# Recognizing a strand and its flanks: a nanobody against acetolactate synthase

An exposed strand offers backbone hydrogen bonds, but a binder must also suit the side chains around it. On acetolactate synthase from Sporolactobacillus, such a strand lies beside a helix and a loop that each mix charged and nonpolar groups.

Target sequence: MKRTVHALVSGEDSALFRVTAVFSRQKLNIASLTFKRSGGTNGTSDMKIVTDVENERQARQLIGQLNKLVDVISAADISELPDCDKEKECVAPEINPGC

Starting nanobody: QVQLVESGGGLVQAGDSLRVSCAGSGFTFSKVDMGWFRQAPGKEREFVASIDSDGSTNYADSVRGRFTISRDNAESMMYLQMNSLKPEDTAVYYCAAGYYGYKYYDTPIQYRYWGQGTQVTVSS

Predicted structure:
């Protein structure tokens, strides 16, 4: 089953290497990988990785191992909440609504 | 479509207790991390409490020891038990659902879906 993982990372080359090494050690394929520098000067980057897992336990174990890496600020499985990566309706509610 | 609906808000007196609830639909409740945030008029939204899909909880310092977050995955419900309420707890309380795994549970950007909120008013 296909899962999309997001990781907010510090560093660049070390983060790419350490994150992809977790996938290799668990024998998980990388169907796609996007690495994009977060704007500004804070030295963070966003990684999105599509992989195939056998079951939910493997997906949770992957997220747990990613979150243990020193270069990973935070990581999550972003597959479960549908349409979030396409839709403005996934944003927080208006704080100052006209209603 | 993902939907979160809060309920249980109301007007209470200082020192009273109140429980607010959040019903989730359109996703597998046990697979997501959940949180409560609140916002008073003219103030920024603030973190109240979170509960991840494994049951681990976190609380803002201002509510620790008074509020208890819980979840019932079988009923797709999250609860916030608020004890010893104070006038400064007056706010609209928002339920939030986020992806499994993020460690920044107190940051609104980590949550993708939000309810419309329920008003809690604590009079002195």
């Amino acid at each position: 089953m296909k899962r999309t993982v997001h990781a907010l990372v510090s560093g660049e080359d070390s983060a790419l290497f350490r994150v992809t090494a977790v996938f290799s050690r668990q024998k998980l394929n990388i169907a796609s990988l996007t690495f994009k520098r977060s704007g500004g000067t804070n030295g963070t980057s966003d990684m999105k990785i599509v992989t195939d897992v056998e079951n939910e336990r493997q997906a949770r174990q992957l997220i747990g191992q990613l979150n243990k890496l020193v270069d990973v600020i935070s990581a999550a499985d972003i597959s479960e909440l549908p349409d979030c990566d396409k839709e403005k309706e996934c944003v927080a509610p208006e704080i100052n609504p006209g209603c | 479509q993902v939907q979160l609906v809060e309920s249980g808000g109301g007007l209470v007196q200082a020192g009273d207790s109140l429980r607010v609830s959040c019903a989730g639909s359109g996703f597998t409740f046990s697979k997501v991390d959940m949180g409560w945030f609140r916002q008073a008029p003219g103030k920024e939204r603030e973190f109240v409490a979170s509960i991840d899909s494994d049951g681990s909880t976190n609380y803002a310092d201002s509510v620790r020891g008074r509020f208890t977050i819980s979840r019932d995955n079988a009923e797709s419900m999250m609860y916030l038990q608020m004890n010893s309420l104070k006038p400064e707890d007056t706010a609209v309380y928002y339920c939030a659902a986020g992806y499994y795994g993020y460690k920044y549970y107190d940051t609104p950007i980590q949550y993708r879906y939000w309810g419309q909120g329920t008003q809690v008013t604590v009079s002195s």

All structures here are modeled, and every effect on binding is predicted rather than measured. Numbering runs sequentially along each chain, without an antibody scheme. Residues belong to the binder unless assigned to the target.

Initially, the binder's CDR3 loop follows the target strand from Ile73 to Asp77, while CDR1 and CDR2 reach target Glu56, Arg60, Glu80 and Leu81. Each design is made from, and compared with, the baseline, meaning the best design so far.

## Tyr99 to Glu

The Tyr99 to Glu mutant is classed as affinity-reducing in prediction. In the baseline, this CDR3 ring rests against target Asp77, Ile78, Leu81 and Cys84. The mutant cannot be placed reliably, but a carboxylate plausibly suits neither the nonpolar neighbors nor the aspartate.

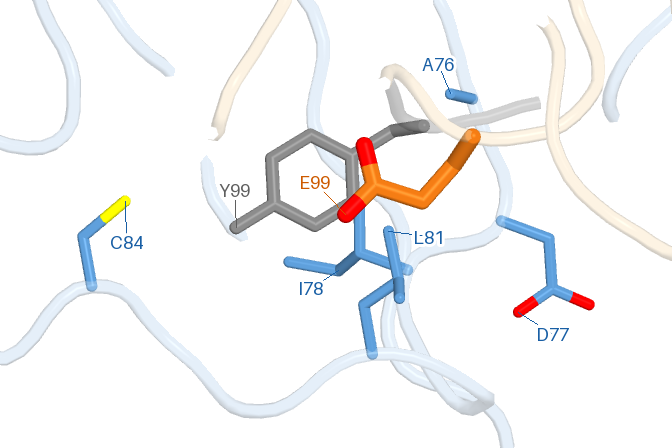
Tyr99 to Glu, with the old side chain gray, the new one orange, and target residues, including Asp77, Ile78 and Leu81, blue. Throughout, dashed lines are the polar contacts of just the one model drawn; the text counts only contacts that most of the models share.

## Tyr102 to Met and Tyr113 to Asn

The variant with Tyr102 to Met and Tyr113 to Asn is impaired in predicted binding. Tyr102 hydrogen-bonds to target His6 and covers the target strand from Ser74 to Ala76, while Tyr113, late in CDR3, touches target Leu81. Losing either ring could be responsible.

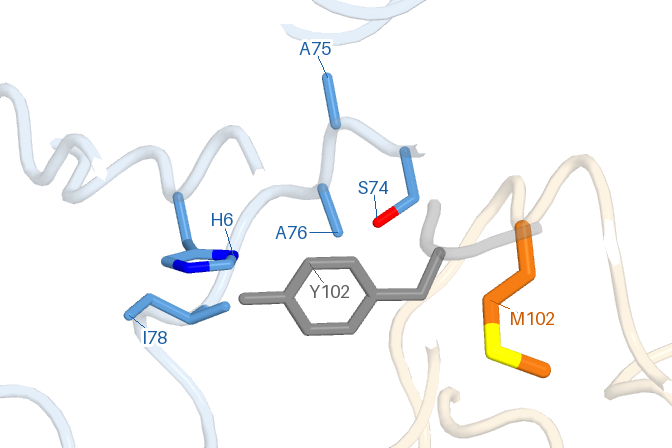
Tyr102 to Met beside target His6, Ser74, Ala75 and Ala76.

## Tyr104 to Leu

Carrying Tyr104 to Leu, the binder is expected to bind less well than the baseline. This CDR3 tyrosine lies against target Ile73 and Ser74. Leucine is hydrophobic but shorter and branched, so it may cover the strand less effectively than a flat ring.

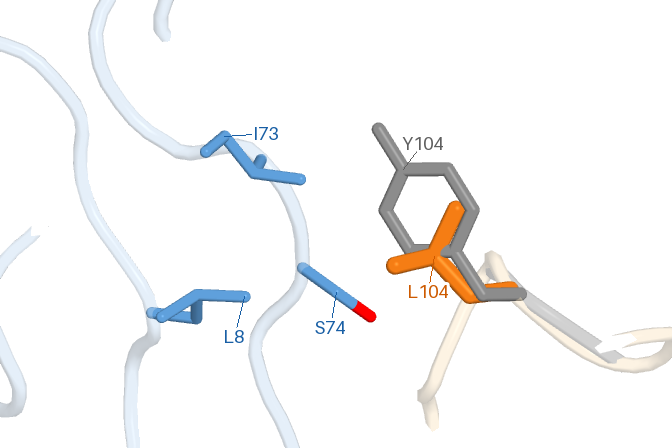
Tyr104 to Leu near target Leu8, Ile73 and Ser74.

## Lys103 to Asn and Arg112 to Met

In computed binding, Lys103 to Asn with Arg112 to Met is a step backward. Within CDR3, Lys103 hydrogen-bonds to the backbone of target Asn67 and Ile73, and Arg112 leans on target Leu81. Asparagine may be too short to keep those bonds, though the two mutations cannot be judged separately.

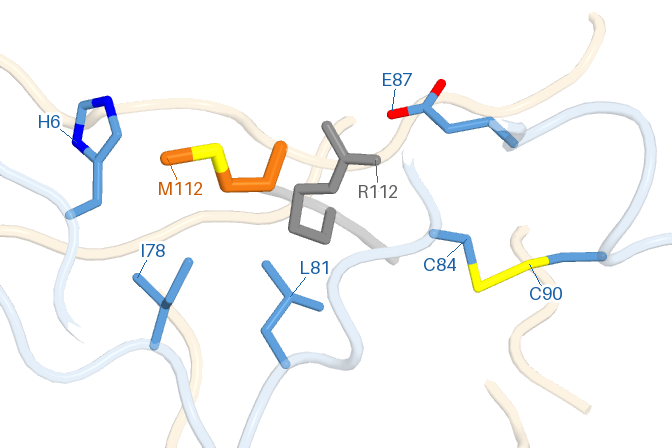
Arg112 to Met near target Ile78, Leu81 and Cys84.

## Tyr113 to Trp

Tyr113 to Trp appears detrimental to predicted binding. The tyrosine contacts target Leu81, and tryptophan preserves its aromatic character. The larger ring may fit poorly, but there is no dependable model of the mutant complex to show this.

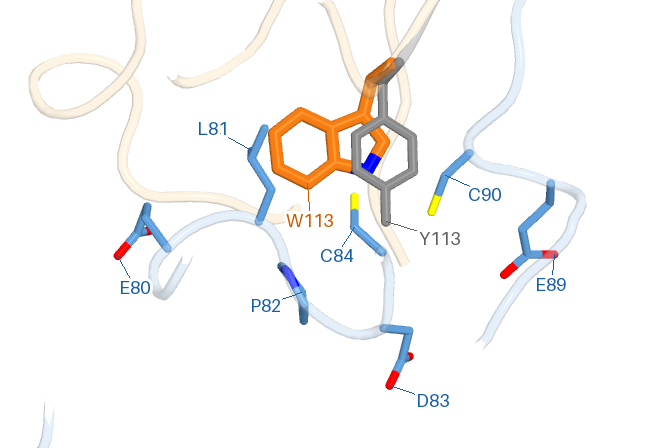
Tyr113 to Trp, superimposed on the baseline pose, near target Leu81, Pro82 and Asp83.

## Tyr102 to Phe and Tyr113 to Arg

Together, Tyr102 to Phe and Tyr113 to Arg are predicted to make the nanobody bind worse. Phenylalanine lacks the hydroxyl available to bond with target His6, and arginine brings charge to a contact with target Leu81. Either change could carry the cost.

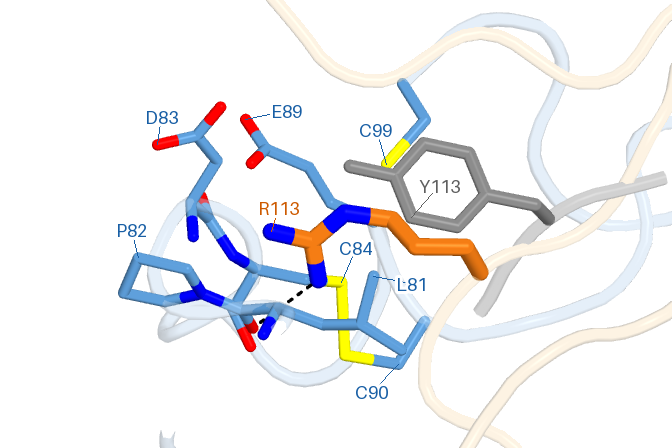
Tyr113 to Arg near target Leu81, Asp83 and Glu89.

## Gly26 to Phe and Tyr100 to Phe

Prediction classes the double mutant, Gly26 to Phe and Tyr100 to Phe, as affinity-reducing. Gly26 in CDR1 only grazes target Pro82. Tyr100 in CDR3 lies against target Arg60 and Ile63 and pairs its backbone with target Asp77. Phenylalanine could in principle keep those contacts, so they leave the loss unexplained.

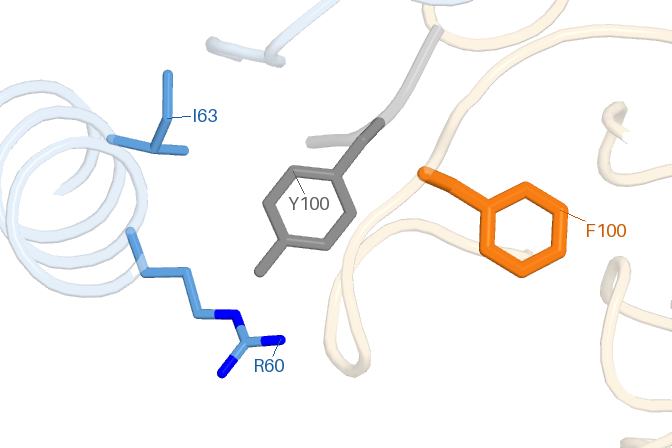
Tyr100 to Phe beside target Arg60 and Ile63.

## Ser30 to Asp and Tyr99 to Ile

Modeled binding is impaired in the variant combining Ser30 to Asp and Tyr99 to Ile. Ser30 in CDR1 bonds to target Arg60 through its backbone, so an acidic side chain need not gain a salt bridge. Isoleucine keeps position 99 hydrophobic beside target Ile78 and Leu81, but changes its shape. The cause remains unresolved.

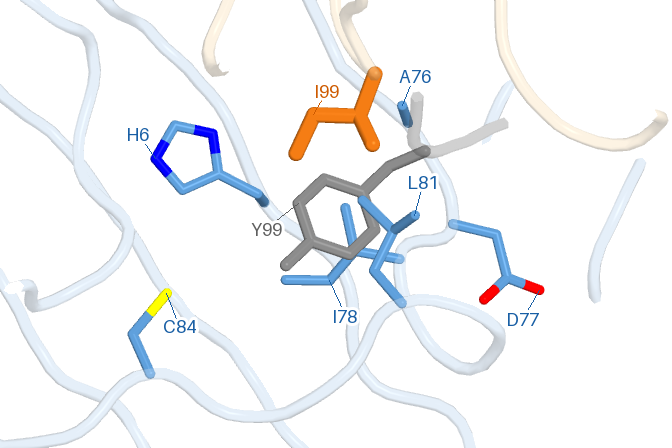
Tyr99 to Ile near target Asp77, Ile78 and Leu81.

## Ser53 to Arg and Tyr100 to Arg

With Ser53 to Arg and Tyr100 to Arg, the binder falls below the baseline in predicted affinity. Ser53 in CDR2 hydrogen-bonds to target Arg60, which Tyr100 also touches. Both mutations put positive charge near that arginine, making repulsion a reasonable inference.

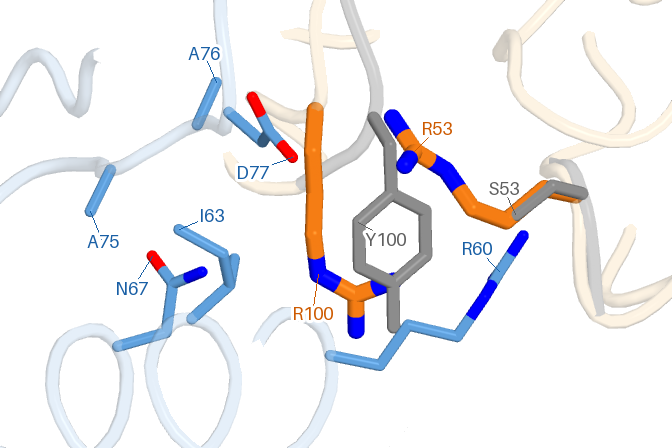
Ser53 to Arg and Tyr100 to Arg, superimposed on the baseline pose, near target Arg60 and Ile63.

## Tyr99 to Pro

In terms of predicted binding, Tyr99 to Pro is a large improvement, and it becomes the baseline. Proline keeps the contacts with target Ile78 and Leu81 while giving up target Asp77 and Cys84. Elsewhere, framework Arg45 meets target Ile95, and Arg112 leaves target Leu81.

Proline restricts backbone rotation and may hold the following residues in a shape suited to the target strand. Neither glutamate nor isoleucine offers the same constraint.

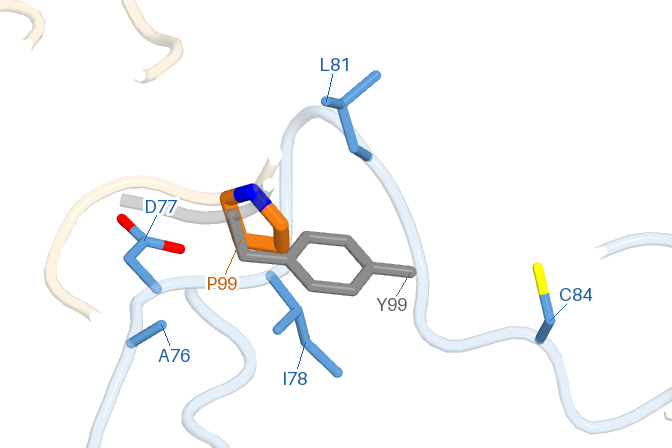
Tyr99 to Pro near target Asp77, Ile78, Leu81 and Cys84.

## Gly101 to Thr

Gly101 to Thr appears strongly detrimental to computed binding. The backbone of Gly101 hydrogen-bonds to target Asn67, between two CDR3 tyrosines that pair with the target strand. A side chain here may crowd the site or disfavor the necessary backbone angles.

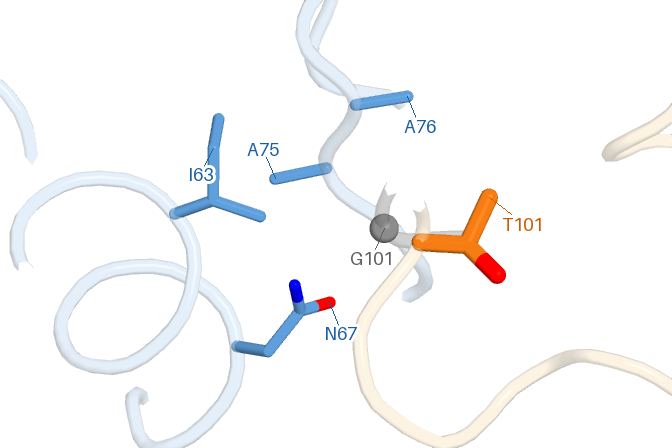
Gly101 to Thr near target Ile63, Asn67 and Ala75.

## Gly101 to Val

Gly101 to Val is expected to make the nanobody bind far worse. Valine resembles threonine in shape but has no hydroxyl. Their shared outcome suggests that the difficulty near target Asn67 is bulk or backbone geometry more than polarity.

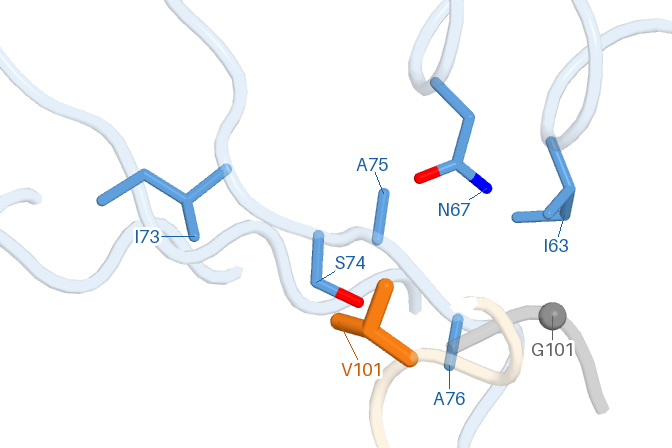
Gly101 to Val, superimposed on the baseline pose, near target Ile63, Asn67 and Ala75.

## Tyr100 to Asn and Gly101 to Asn

The mutant with Tyr100 to Asn and Gly101 to Asn is classed as sharply affinity-reducing in prediction. Asparagine can often adopt glycine-like backbone angles, but it still adds bulk near target Asn67. The ring against target Arg60 and Ile63 also disappears, so either mutation may contribute.

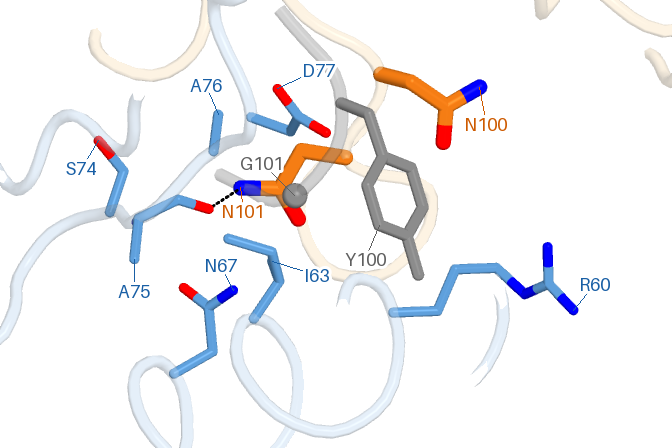
Tyr100 to Asn and Gly101 to Asn near target Arg60, Ile63 and Asn67.

## Pro99 to Tyr and Arg112 to Lys

The variant with Pro99 to Tyr and Arg112 to Lys is greatly impaired in modeled binding. Tyrosine regains its contact with target Asp77. Lysine touches target Cys84 but lacks the salt bridge that Arg112 makes with target Asp83 in this baseline. Losing proline probably matters, given its earlier effect alone, although lysine may add to the cost.

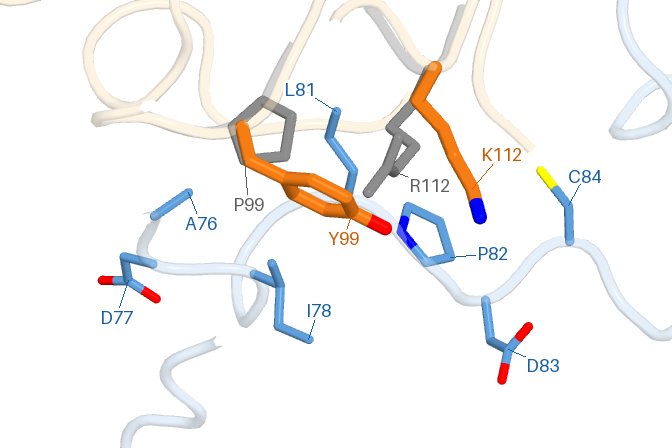
Pro99 to Tyr and Arg112 to Lys near target Asp77, Leu81, Asp83 and Cys84.

## Arg112 to Tyr

Carrying Arg112 to Tyr, the binder is improved in predicted binding, and the mutation joins Pro99 in the baseline. The salt bridge to target Asp83 gives way to contact with target Ile78. In the framework, Val2 gains target Leu81 while Arg45 loses target Ile95. Covering nonpolar surface may be worth more here than an ion pair that competes with water.

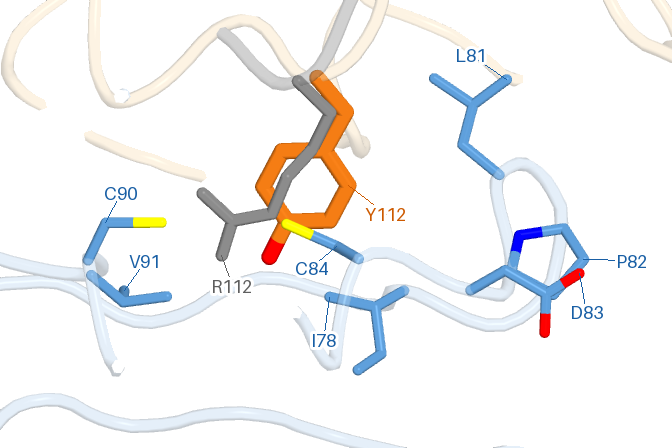
Arg112 to Tyr near target Ile78, Leu81 and Asp83.

## Lys31 to Arg and Gly98 to Ala

In computed binding, Lys31 to Arg with Gly98 to Ala is an improvement, and both are carried forward. Like lysine, the CDR1 arginine forms a salt bridge with target Glu56, touches target Glu80 and sits near the like-charged target Arg3. Position 98 in CDR3 still only brushes target Leu81, while Pro99 renews its contact with that leucine. Such similar contacts do not reveal which mutation helps.

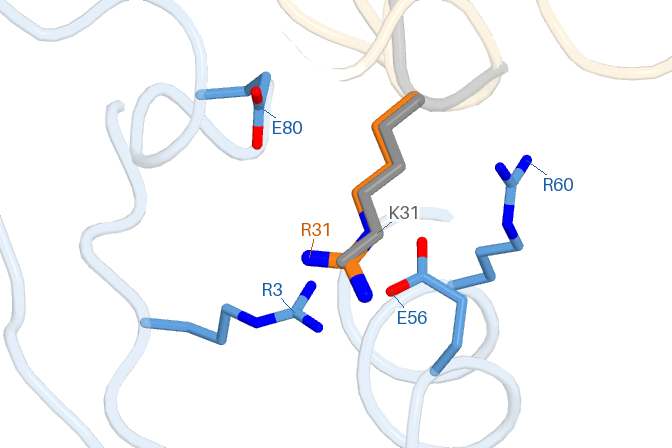
Lys31 to Arg near target Arg3, Glu56 and Glu80.

## Tyr102 to Met and Ile109 to Tyr

Tyr102 to Met with Ile109 to Tyr appears highly detrimental to predicted binding. Methionine removes the ring over the target strand and the hydroxyl near target His6. Ile109 in CDR3 touches target Ile95, where tyrosine may be too bulky. The mutant's placement is uncertain, and neither effect is isolated.

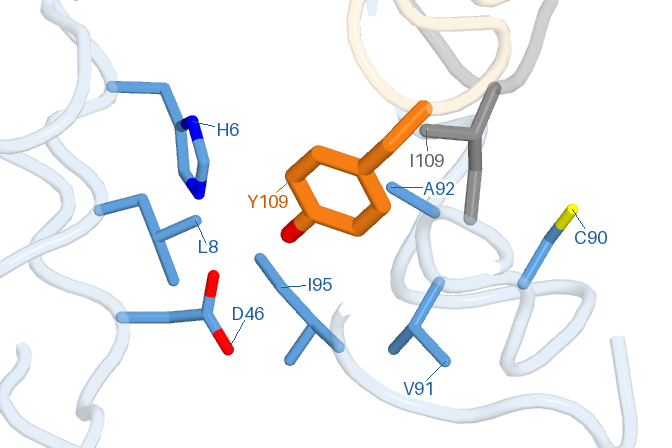
Ile109 to Tyr near target Val91, Ala92 and Ile95.

## Arg31 to Tyr and Tyr112 to Asp

Arg31 to Tyr and Tyr112 to Asp together are predicted to make the nanobody bind much worse. The first removes the charge that pairs with target Glu56. The second replaces a ring against target Ile78 and Leu81 with a carboxylate, near an already acidic loop. Both are plausible penalties.

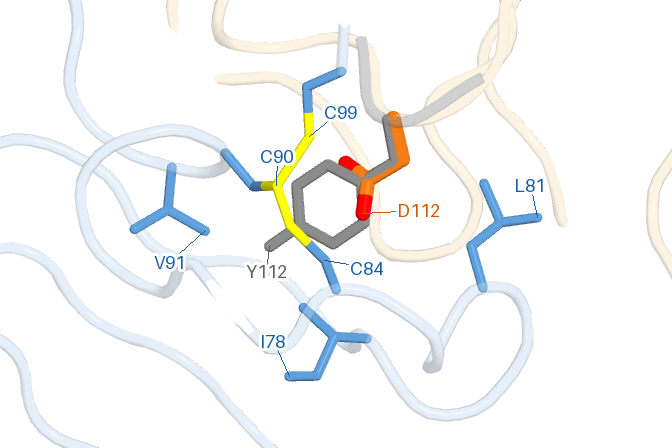
Tyr112 to Asp, superimposed on the baseline pose, near target Ile78 and Leu81.

## Val32 to Arg

Prediction classes the Val32 to Arg mutant as strongly affinity-reducing. Val32 in CDR1 nestles against target Glu80 and Leu81. Arginine gains a salt bridge to that glutamate but loses the leucine, while Phe27 loses both residues and Val2 also leaves the leucine. The new ion pair apparently cannot repay the disrupted packing.

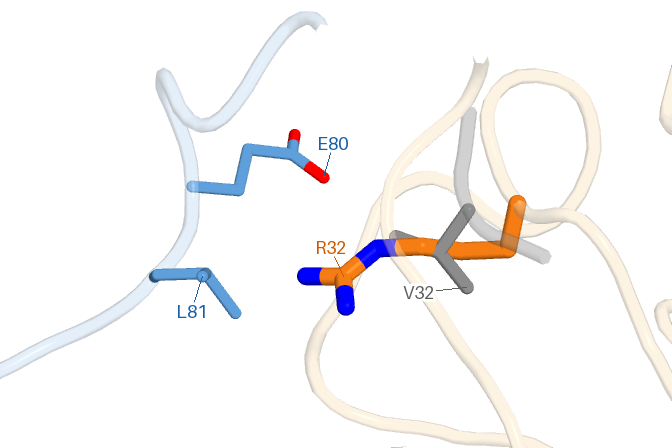
Val32 to Arg beside target Glu80 and Leu81.

## What this target asks of a binder

The best design carries Lys31 to Arg, Gly98 to Ala, Tyr99 to Pro and Arg112 to Tyr. Its interface is modeled with confidence, and it is predicted to bind far better than the starting nanobody.

Final sequence: QVQLVESGGGLVQAGDSLRVSCAGSGFTFSRVDMGWFRQAPGKEREFVASIDSDGSTNYADSVRGRFTISRDNAESMMYLQMNSLKPEDTAVYYCAAAPYGYKYYDTPIQYYYWGQGTQVTVSS

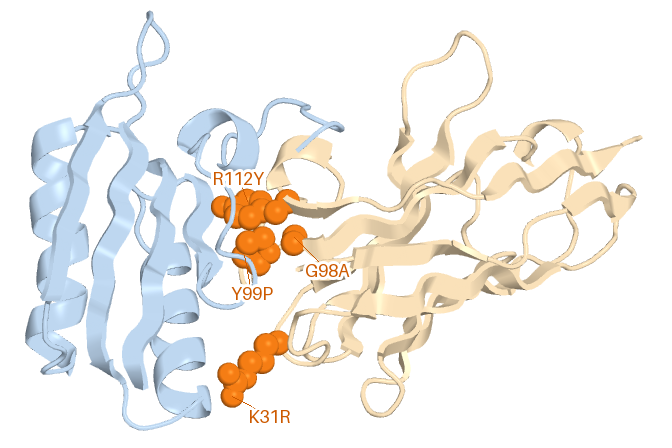
The final complex, with the target pale blue, the binder pale orange, and side chains that differ from the start as orange spheres.

Along the target strand, the predictions favor proline at 99, glycine at 101, and tyrosines at 100, 102 and 104, with Lys103 reaching the target backbone. Proline gives the clearest gain, and branched side chains at 101 are strongly disfavored. Support for Tyr100, Tyr102 and Lys103 rests on their contacts and on paired mutations.

Around target Ile78 and Leu81, the predictions favor nonpolar and aromatic cover from Val2, Phe27, Val32, Pro99, Tyr112 and Tyr113. They argue against arginine at 32, glutamate at 99 and a larger ring at 113.

At the target helix, the favored design matches charges, pairing Arg31 with target Glu56 and Asp54 with target Arg60, near which added positive charge appears unwelcome. At the acidic target loop, by contrast, the predictions favor close packing over salt bridges.